Designing a minibinder against a bacterial antibiotic biosynthesis monooxygenase

The target is a bacterial antibiotic biosynthesis monooxygenase, or possibly one domain of it, with this sequence: MLARTWRGVTKATDADAYQTYLEETGLKNYRATPGNLGAYCLRRVHGERAEFLLVTLWESMDAIRRFAGPSPEQAVFYPEDERFLIDKDLHVTHYEVPFASVAGAR

The starting design is a 73-residue minibinder: MDEEYARYFERVFDENNIRYRKEYDGDSPFYVIRARDVSEEFLKKYVEPYTENGITYNRDGDIIRIWQASGPH

Predicted starting complex, target first:
């Protein structure tokens, strides 16, 4: 099992709108990709900024490539991302997940 | 890459005399061209207008890859 992580920052006042965008585009497309095992959207508001950390879970690098294409370490951005993001990871980070325990997602 | 975009890019490359290699990620085609064969204006005119459909590219030295992702991030 692999985790794919990406971090972006918006204005705090844009946090709710960007979260809705992430749910409508990111989550929908992750779940539609064969070999996706789940996703976490982490959000932190500090001062006038909101930080988002996406943690998506995958069976393999082949599953990640079905989503991200042939250069999986490169983050992909839609025009909506450019409208909201004031800081962002240009490259994603992949981790091995040797164990996980989740009591029940909401 | 969707067949519609594959046909579009092949037509654009042919019309602009750009050599390309068609490669596959599973069953999904993508394109490899030489960076020296295209300008920034070419990329802005023919590639960048379709980012809302997942079309993206990278540059690695003299290599440009053009593909379609399933979604952002």
């Amino acid at each position: 099992m692999l985790a794919r992580t990406w971090r972006g920052v918006t204005k705090a006042t844009d946090a709710d709108a960007y979260q809705t965008y992430l749910e409508e585009t990111g989550l929908k497309n992750y779940r539609a990709t064969p070999g996706n095992l789940g996703a976490y959207c982490l959000r932190r508001v500090h001062g006038e900024r909101a930080e988002f950390l996406l943690v998506t879970l995958w069976e393999s690098m082949d599953a990640i490539r079905r989503f991200a294409g042939p250069s999986p370490e490169q983050a992909v951005f839609y025009p909506e991302d450019e409208r909201f993001l004031i800081d962002k990871d240009l490259h994603v980070t992949h981790y091995e997940v040797p164990f996980a325990s989740v009591a029940g997602a909401r | 890459m969707d067949e519609e975009y594959a046909r579009y890019f092949e037509r654009v490359f042919d019309e602009n005399n750009i050599r390309y290699r068609k490669e596959y990620d599973g069953d999904s085609p993508f394109y490899v061209i030489r960076a020296r064969d295209v300008s920034e204006e070419f990329l802005k005119k023919y590639v960048e207008p379709y980012t809302e459909n997942g079309i993206t590219y990278n540059r690695d030295g003299d290599i440009i890859r053009i593909w379609q992702a399933s979604g952002p991030h």

The target site includes helical residues T25, N29 and R65 to A68, the stretch from G69 to D81, and strand residues R4, W6 and L54. All structures and binding outcomes here are computed predictions, and none comes from an experiment. Substitutions always refer to the binder, and each design is made from, and compared with, the best design so far.

1. What follows from F30->G + R65->H, when binder F30 rests on target P70 and binder R65 grazes target S71? The design ranks worse than the start and has no reliable bound position, so it is set aside. Losing the ring against proline may matter, as may placing flexible glycine in a strand, but neither substitution is tested alone.

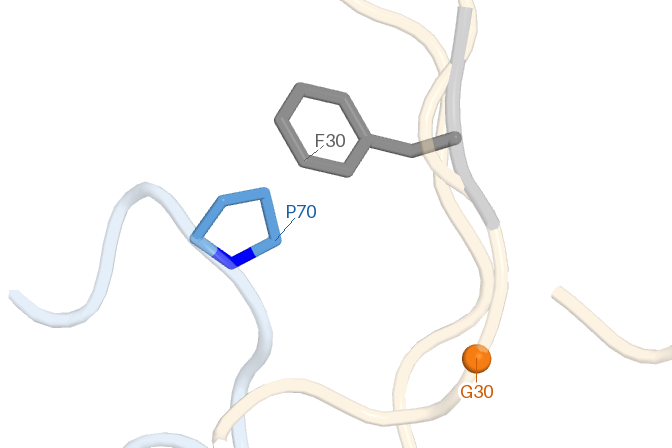
F30->G near target P70, with the variant laid onto the earlier pose, the old side chain gray, the new one orange and the target blue. Throughout, dashed lines are the polar contacts of just the one model drawn; some don't hold up in repeat predictions, and the text doesn't count them.

2. How does G26->A + S70->K fare, given that binder G26 has no steady partner and binder S70 hydrogen-bonds with target N29, R66 and F67? Predicted binding is improved, and both substitutions are kept. Binder A26 now meets target R66. Binder K70 keeps its backbone bonds to target N29 and F67, trades the bond to R66 for packing, and reaches T33. Added surface contact at either position could explain the gain.

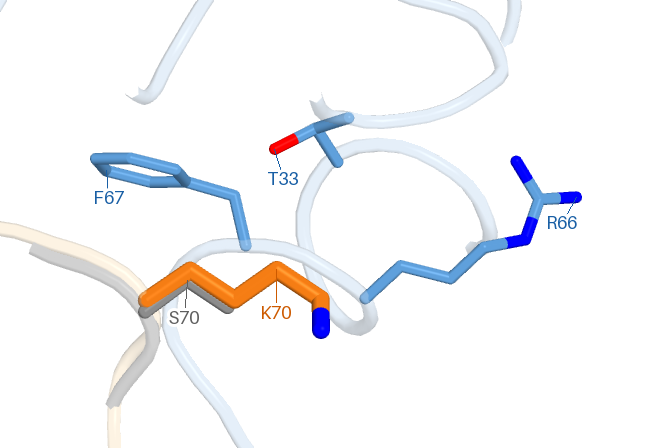
S70->K beside target T33, R66 and F67.

3. Binder D25 lies against target R65, and binder K70 touches target N29, T33, R66 and F67, so what does D25->Y + K70->T do? It gives a far poorer predicted binder, which is dropped. No dependable complex emerges. Removing an acid beside arginine, or replacing long lysine with short, branched threonine, may be responsible.

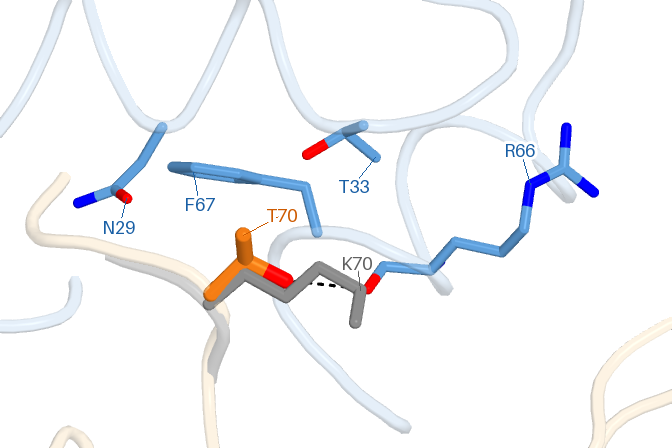
K70->T with target N29, T33, R66 and F67.

4. What is the effect of F30->L + R65->E, where binder F30 contacts target P70 and binder R65 only brushes target S71? Predicted binding is greatly reduced, the placement is uncertain, and the pair is discarded. Leucine may fit proline less well than a flat ring does, or the charge reversal may be unfavorable.

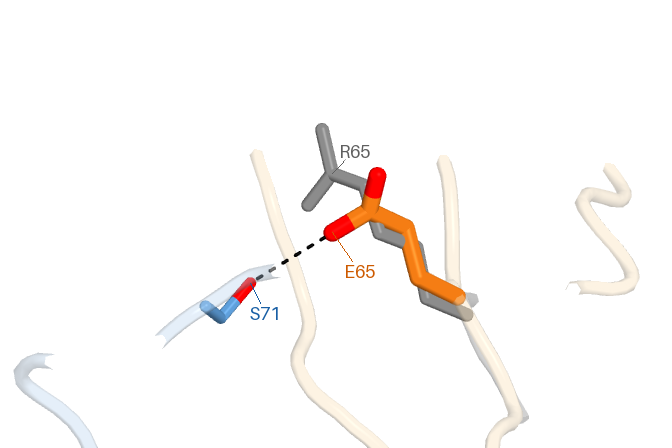
R65->E near target S71.

5. Does D25->E matter, with binder D25 sitting against target R65? The design ranks better and becomes the best design so far. Binder E25 packs against the same arginine, so that contact does not explain the gain. Perhaps the extra methylene lets the negative charge settle more comfortably.

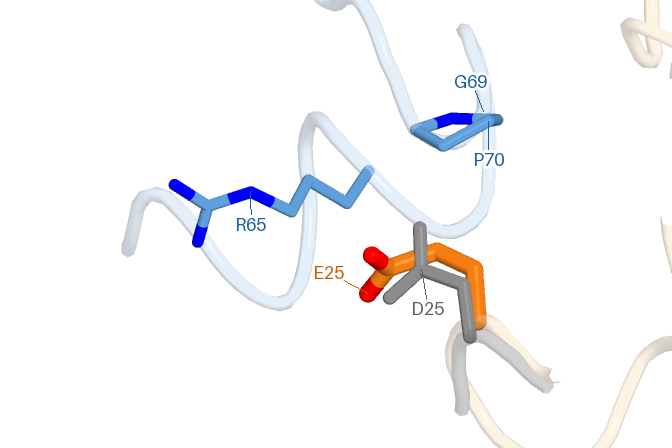
D25->E with target R65, G69 and P70.

6. Binder E52 touches target P79, binder N53 and T56 skim target Y78 and Q74/V76 respectively, and binder K70 makes backbone bonds to target N29 and F67. What comes of E52->K + N53->H + T56->V + K70->P? The design is expected to be a much weaker binder and is abandoned, with no clear binding mode. Proline lacks an amide hydrogen and restricts the backbone, making it one plausible culprit.

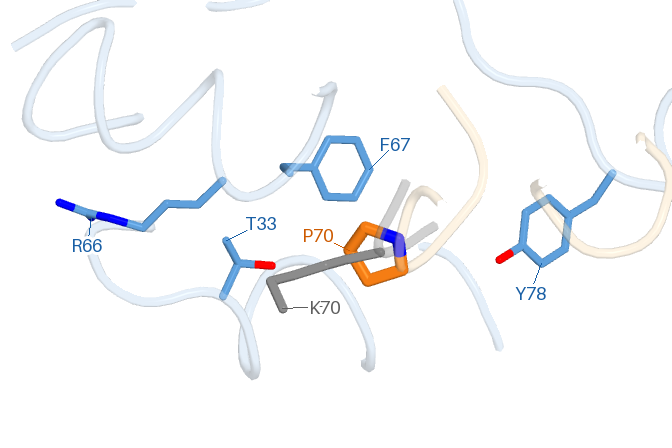
K70->P among target T33, R66, F67 and Y78.

7. How does E25->W + T51->L + P72->Y compare, when binder E25 meets target R65, binder T51 lightly touches target F77 to P79, and binder P72 nestles against target T25, G26 and Y78? It ranks far worse and is not kept. New contacts cannot be assigned, but the bulkier side chains may crowd the site, and the terminal loop loses proline's stiffness.

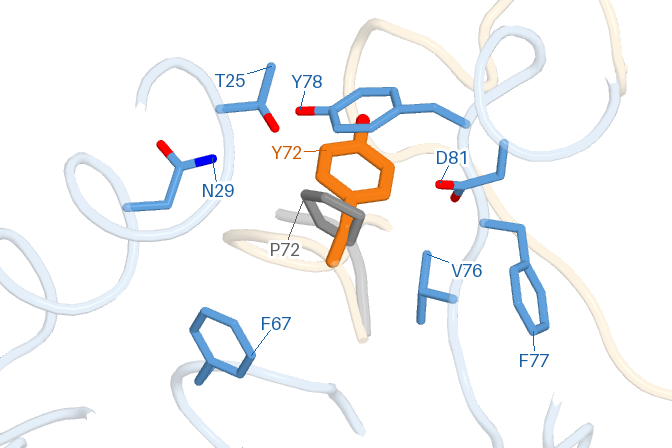
P72->Y with target residues including T25, N29 and Y78.

8. Binder W67 bonds to the backbone of target A68 and covers target P70 and S71, binder T51 grazes target F77 to P79, and binder S28 and D60 lack steady partners. What does S28->N + T51->A + D60->E + W67->Y yield? It is a better predicted binder, and all four carry forward. Binder Y67 lies along target G69, P70 and S71 and hydrogen-bonds to Q74, while binder N58 and R65 gain packing against target S71 and P70 respectively. A smaller ring with a hydroxyl may suit this loop, though the other substitutions could contribute without new contacts.

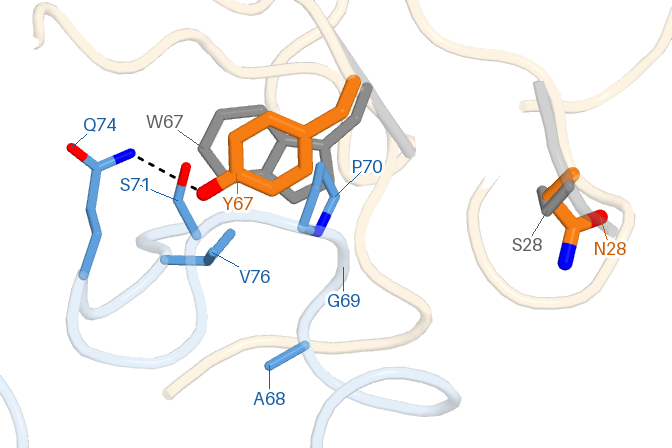
W67->Y and S28->N with target A68 to S71, Q74 and V76.

9. Binder A26 brushes target R66, binder N58 and Y67 engage target S71 and Q74, and binder K70 lies along target R66 and F67. What happens with A26->G + N58->E + Y67->H + K70->R? Predicted binding is sharply reduced, so the best design so far stands. The modelled complex is unreliable, and disturbed hydrogen bonding to target S71 and Q74 is one possible cause.

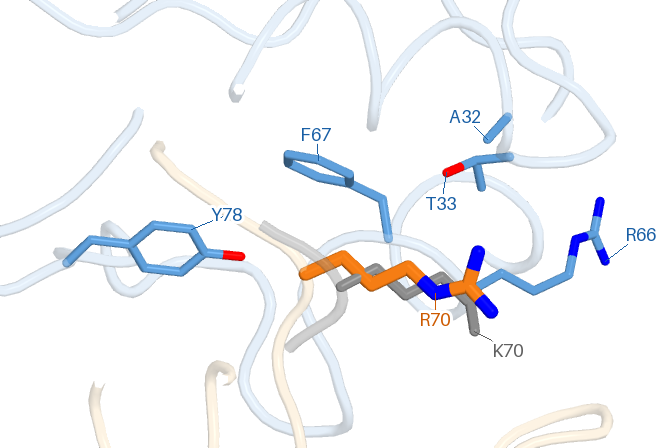
K70->R near target A32, T33, R66, F67 and Y78.

10. Binder H73 packs among target W6, L54 and F77 and hydrogen-bonds to target R4, Y18, V76 and D81, while binder N58, K70 and P72 touch target S71, F67 and Y78 respectively. Where does N58->T + K70->I + P72->L + H73->K rank? It ranks far worse, finds no convincing position and is dropped. Lysine probably cannot reproduce histidine's mix of ring packing and directional bonds, although the other substitutions may share the blame.

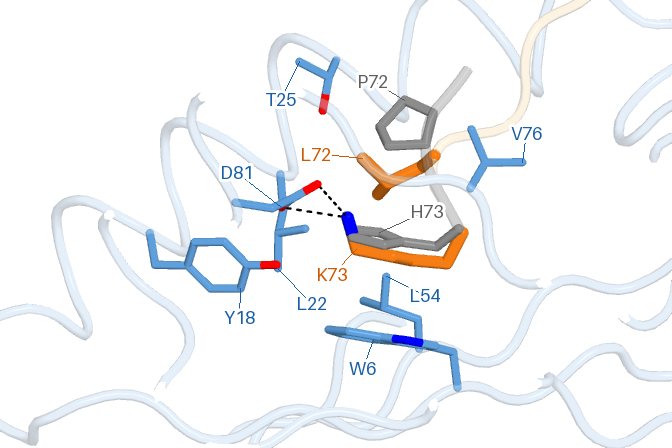
H73->K and P72->L with target residues including W6, Y18, T25 and D81.

11. What about A26->F + R65->N + G71->P + H73->Y, where binder A26 skims target R66, binder R65 meets target P70, binder G71 passes close to target N29 and F67, and binder H73 bonds to target Y18 and D81? This is a much poorer predicted binder, and it is left behind without a trustworthy pose. Proline may distort the terminal loop, and tyrosine may be too large for histidine's place.

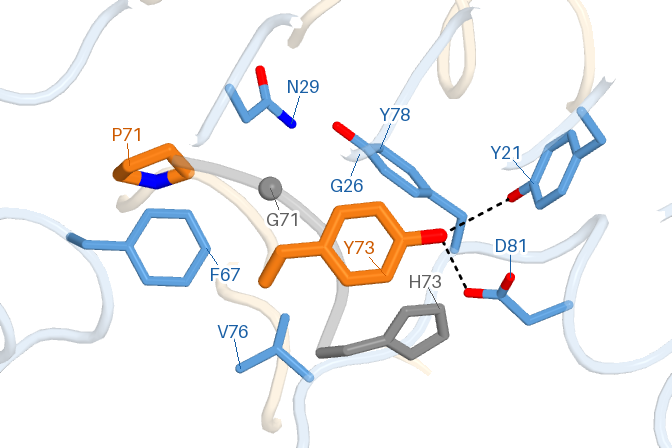
H73->Y and G71->P with target residues including Y21, N29, F67 and D81.

12. Binder F30 rests on target P70, while binder P29 and N53 make no lasting contact, so how does P29->T + F30->Y + N53->H turn out? It is expected to be a stronger binder and is adopted. Binder Y30 stays on target P70, and binder H53 just reaches target Y78. Binder A26 and D27 gain packing against target R65 and R66 respectively, and binder N28 bonds to the backbone of target R65, while binder E25 leaves target G69 and P70. Removing proline may let this turn resettle, but that effect is not isolated.

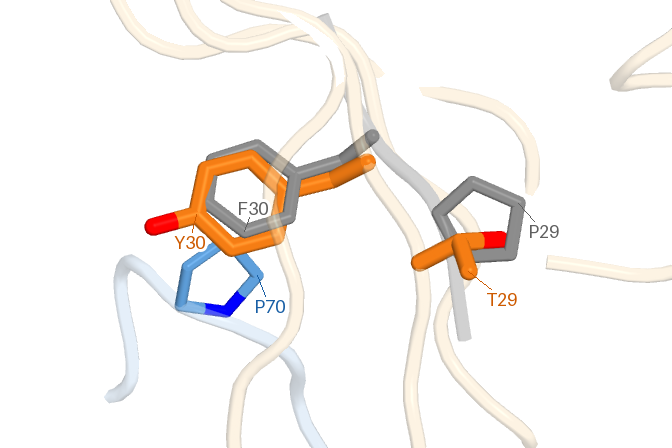
F30->Y and P29->T near target P70.

13. What results from Y30->F + A51->K + A69->L + K70->N, when binder Y30 touches target P70, binder A51 target P79, binder A69 target A68 and V76, and binder K70 target N29, R66 and F67? Predicted binding is heavily reduced, and the set is rejected. With the placement unresolved, one can only suggest that leucine crowds alanine's space or that asparagine loses lysine's packing.

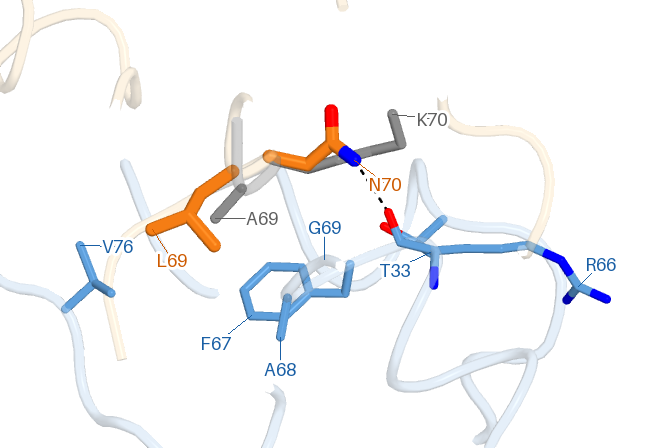
K70->N and A69->L with target T33, R66 to G69 and V76.

14. Binder E52, R65, A69 and K70 lean on target P79, P70, A68/V76 and R66/F67 respectively. How does E52->F + R65->E + A69->D + K70->R do? It ranks far worse and goes no further, lacking a well-defined complex. Aspartate beside nonpolar residues is probably costly. R65->E also appears in design 4, but never alone.

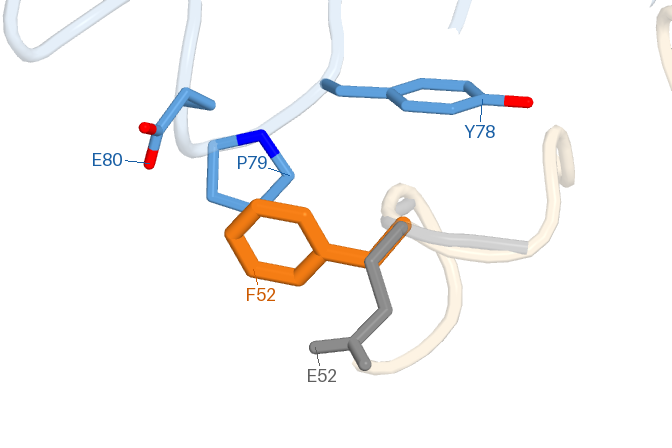
E52->F near target Y78, P79 and E80, with the variant laid onto the earlier pose.

15. What does A26->K + A51->W + E52->V + P72->Y bring, given that binder A26 meets target R65 and R66, binder A51 and E52 meet target P79, and binder P72 meets target T25 and Y78? The design is expected to be a far weaker binder and is discarded. Its contacts are uncertain, but the arginines may repel lysine, and tyrosine may fit poorly at position 72, as suspected in design 7.

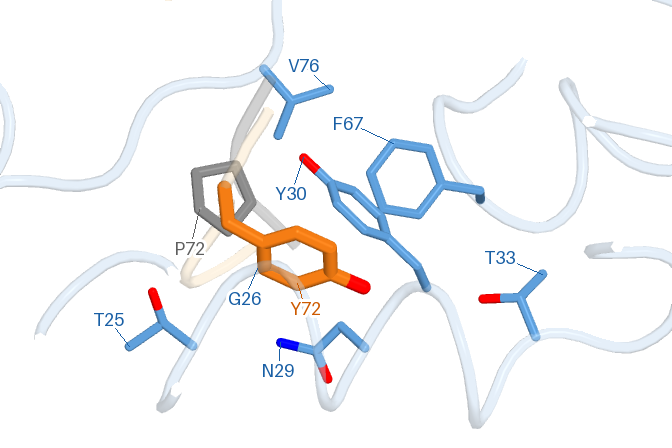
P72->Y with target residues including T25, N29, Y30 and F67.

16. Binder D27 lies against target R66, and binder G71 only skirts target N29, F67, V76 and Y78, so what follows D27->F + G71->S? Predicted binding is greatly reduced, and neither is kept. Binder F27 still touches target R66, and binder S71 bonds to the backbone of target T25 and packs against target N29 and F67. However, packing is lost between binder E25 and target R65, and between binder H73 and target D81. The serine may displace the terminal loop, or the lost acid may matter.

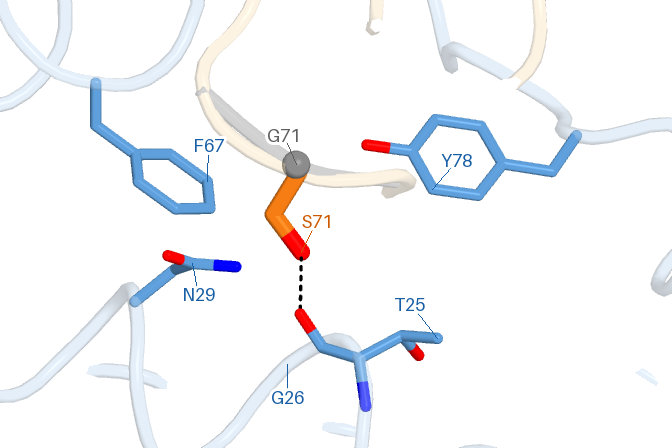
G71->S among target T25, G26, N29, F67 and Y78.

17. How does E25->K + A26->L + K70->I + P72->E fare, with binder E25 and A26 against target R65, binder K70 against target R66 and F67, and binder P72 against target T25 and Y78? It is a far poorer predicted binder with no credible bound arrangement, and it is set aside. Positive charge beside arginine and the loss of proline are both plausible causes.

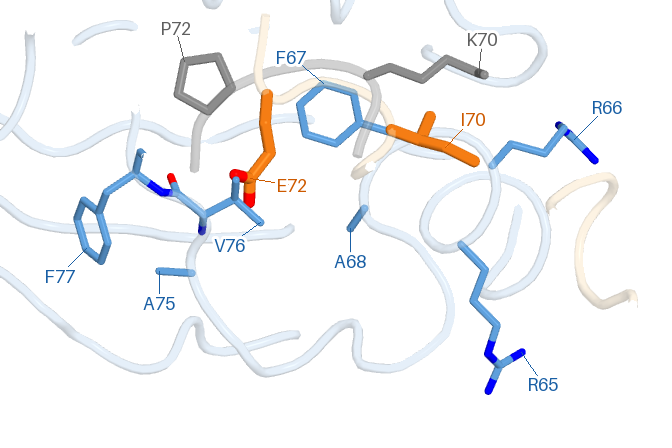
P72->E and K70->I near target R65 to A68 and A75 to F77, with the variant laid onto the earlier pose.

18. Binder Y30 and R65 both press on target P70, so what does Y30->F + R65->K change? The design ranks better, and both substitutions are retained. Binder F30 and K65 keep that packing, binder E60 gains a hydrogen bond to target S71, and binder N58 loses one to target Q74. The slimmer lysine may give binder E60 room, though its effect cannot be separated from the ring change.

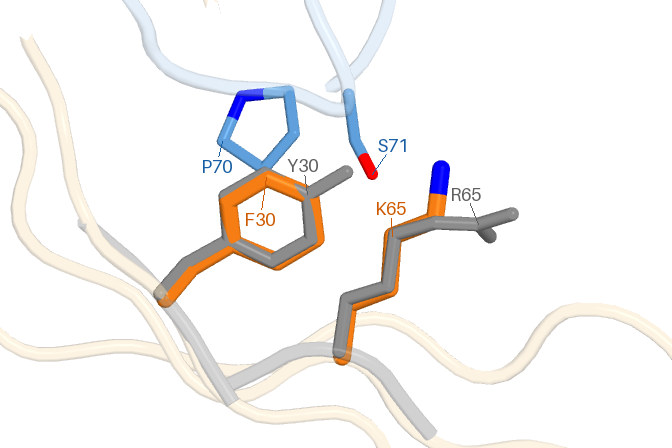
R65->K and Y30->F with target P70 and S71.

Design 18 is the best overall, ranks far better than the start and has a confidently predicted interface: MDEEYARYFERVFDENNIRYRKEYEADNTFYVIRARDVSEEFLKKYVEPYAEHGITYNREGDIIKIYQAKGPH

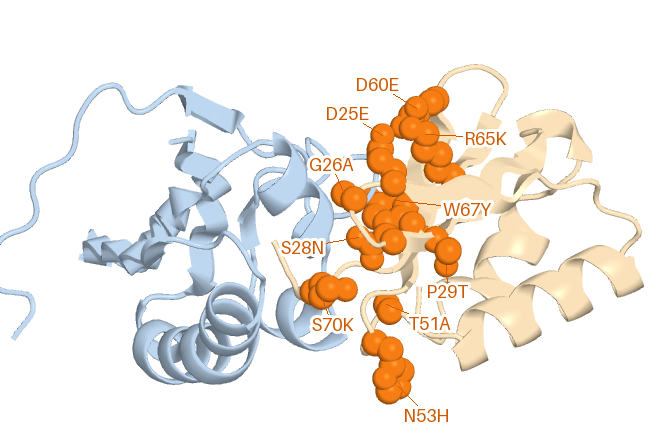
The final complex, with the target pale blue, the binder pale orange and side chains that differ from the start as orange spheres.

The predictions favor a binder ending in small A69, long K70, G71, rigid P72 and H73. The lysine's backbone bonds to target N29 and F67, and the histidine combines packing against target W6, L54 and F77 with hydrogen bonds to Y18 and D81.

Around target P70, S71 and Q74, they favor an aromatic ring at binder position 30, tyrosine at 67, polar N58 and E60, and a long basic residue at 65. Facing target R65 and R66, they favor acids at binder positions 25 and 27, alanine at 26 and asparagine at 28, while binder A51 and E52 cover target P79. Only glutamate at 25 is supported by a lone substitution, so the other preferences are inferred from combinations.

The predictions argue against positive charge facing the target's arginines, acid at binder position 65, loss of the ring at 30, added bulk at 69, 71 or 72, and replacement of binder K70 or H73.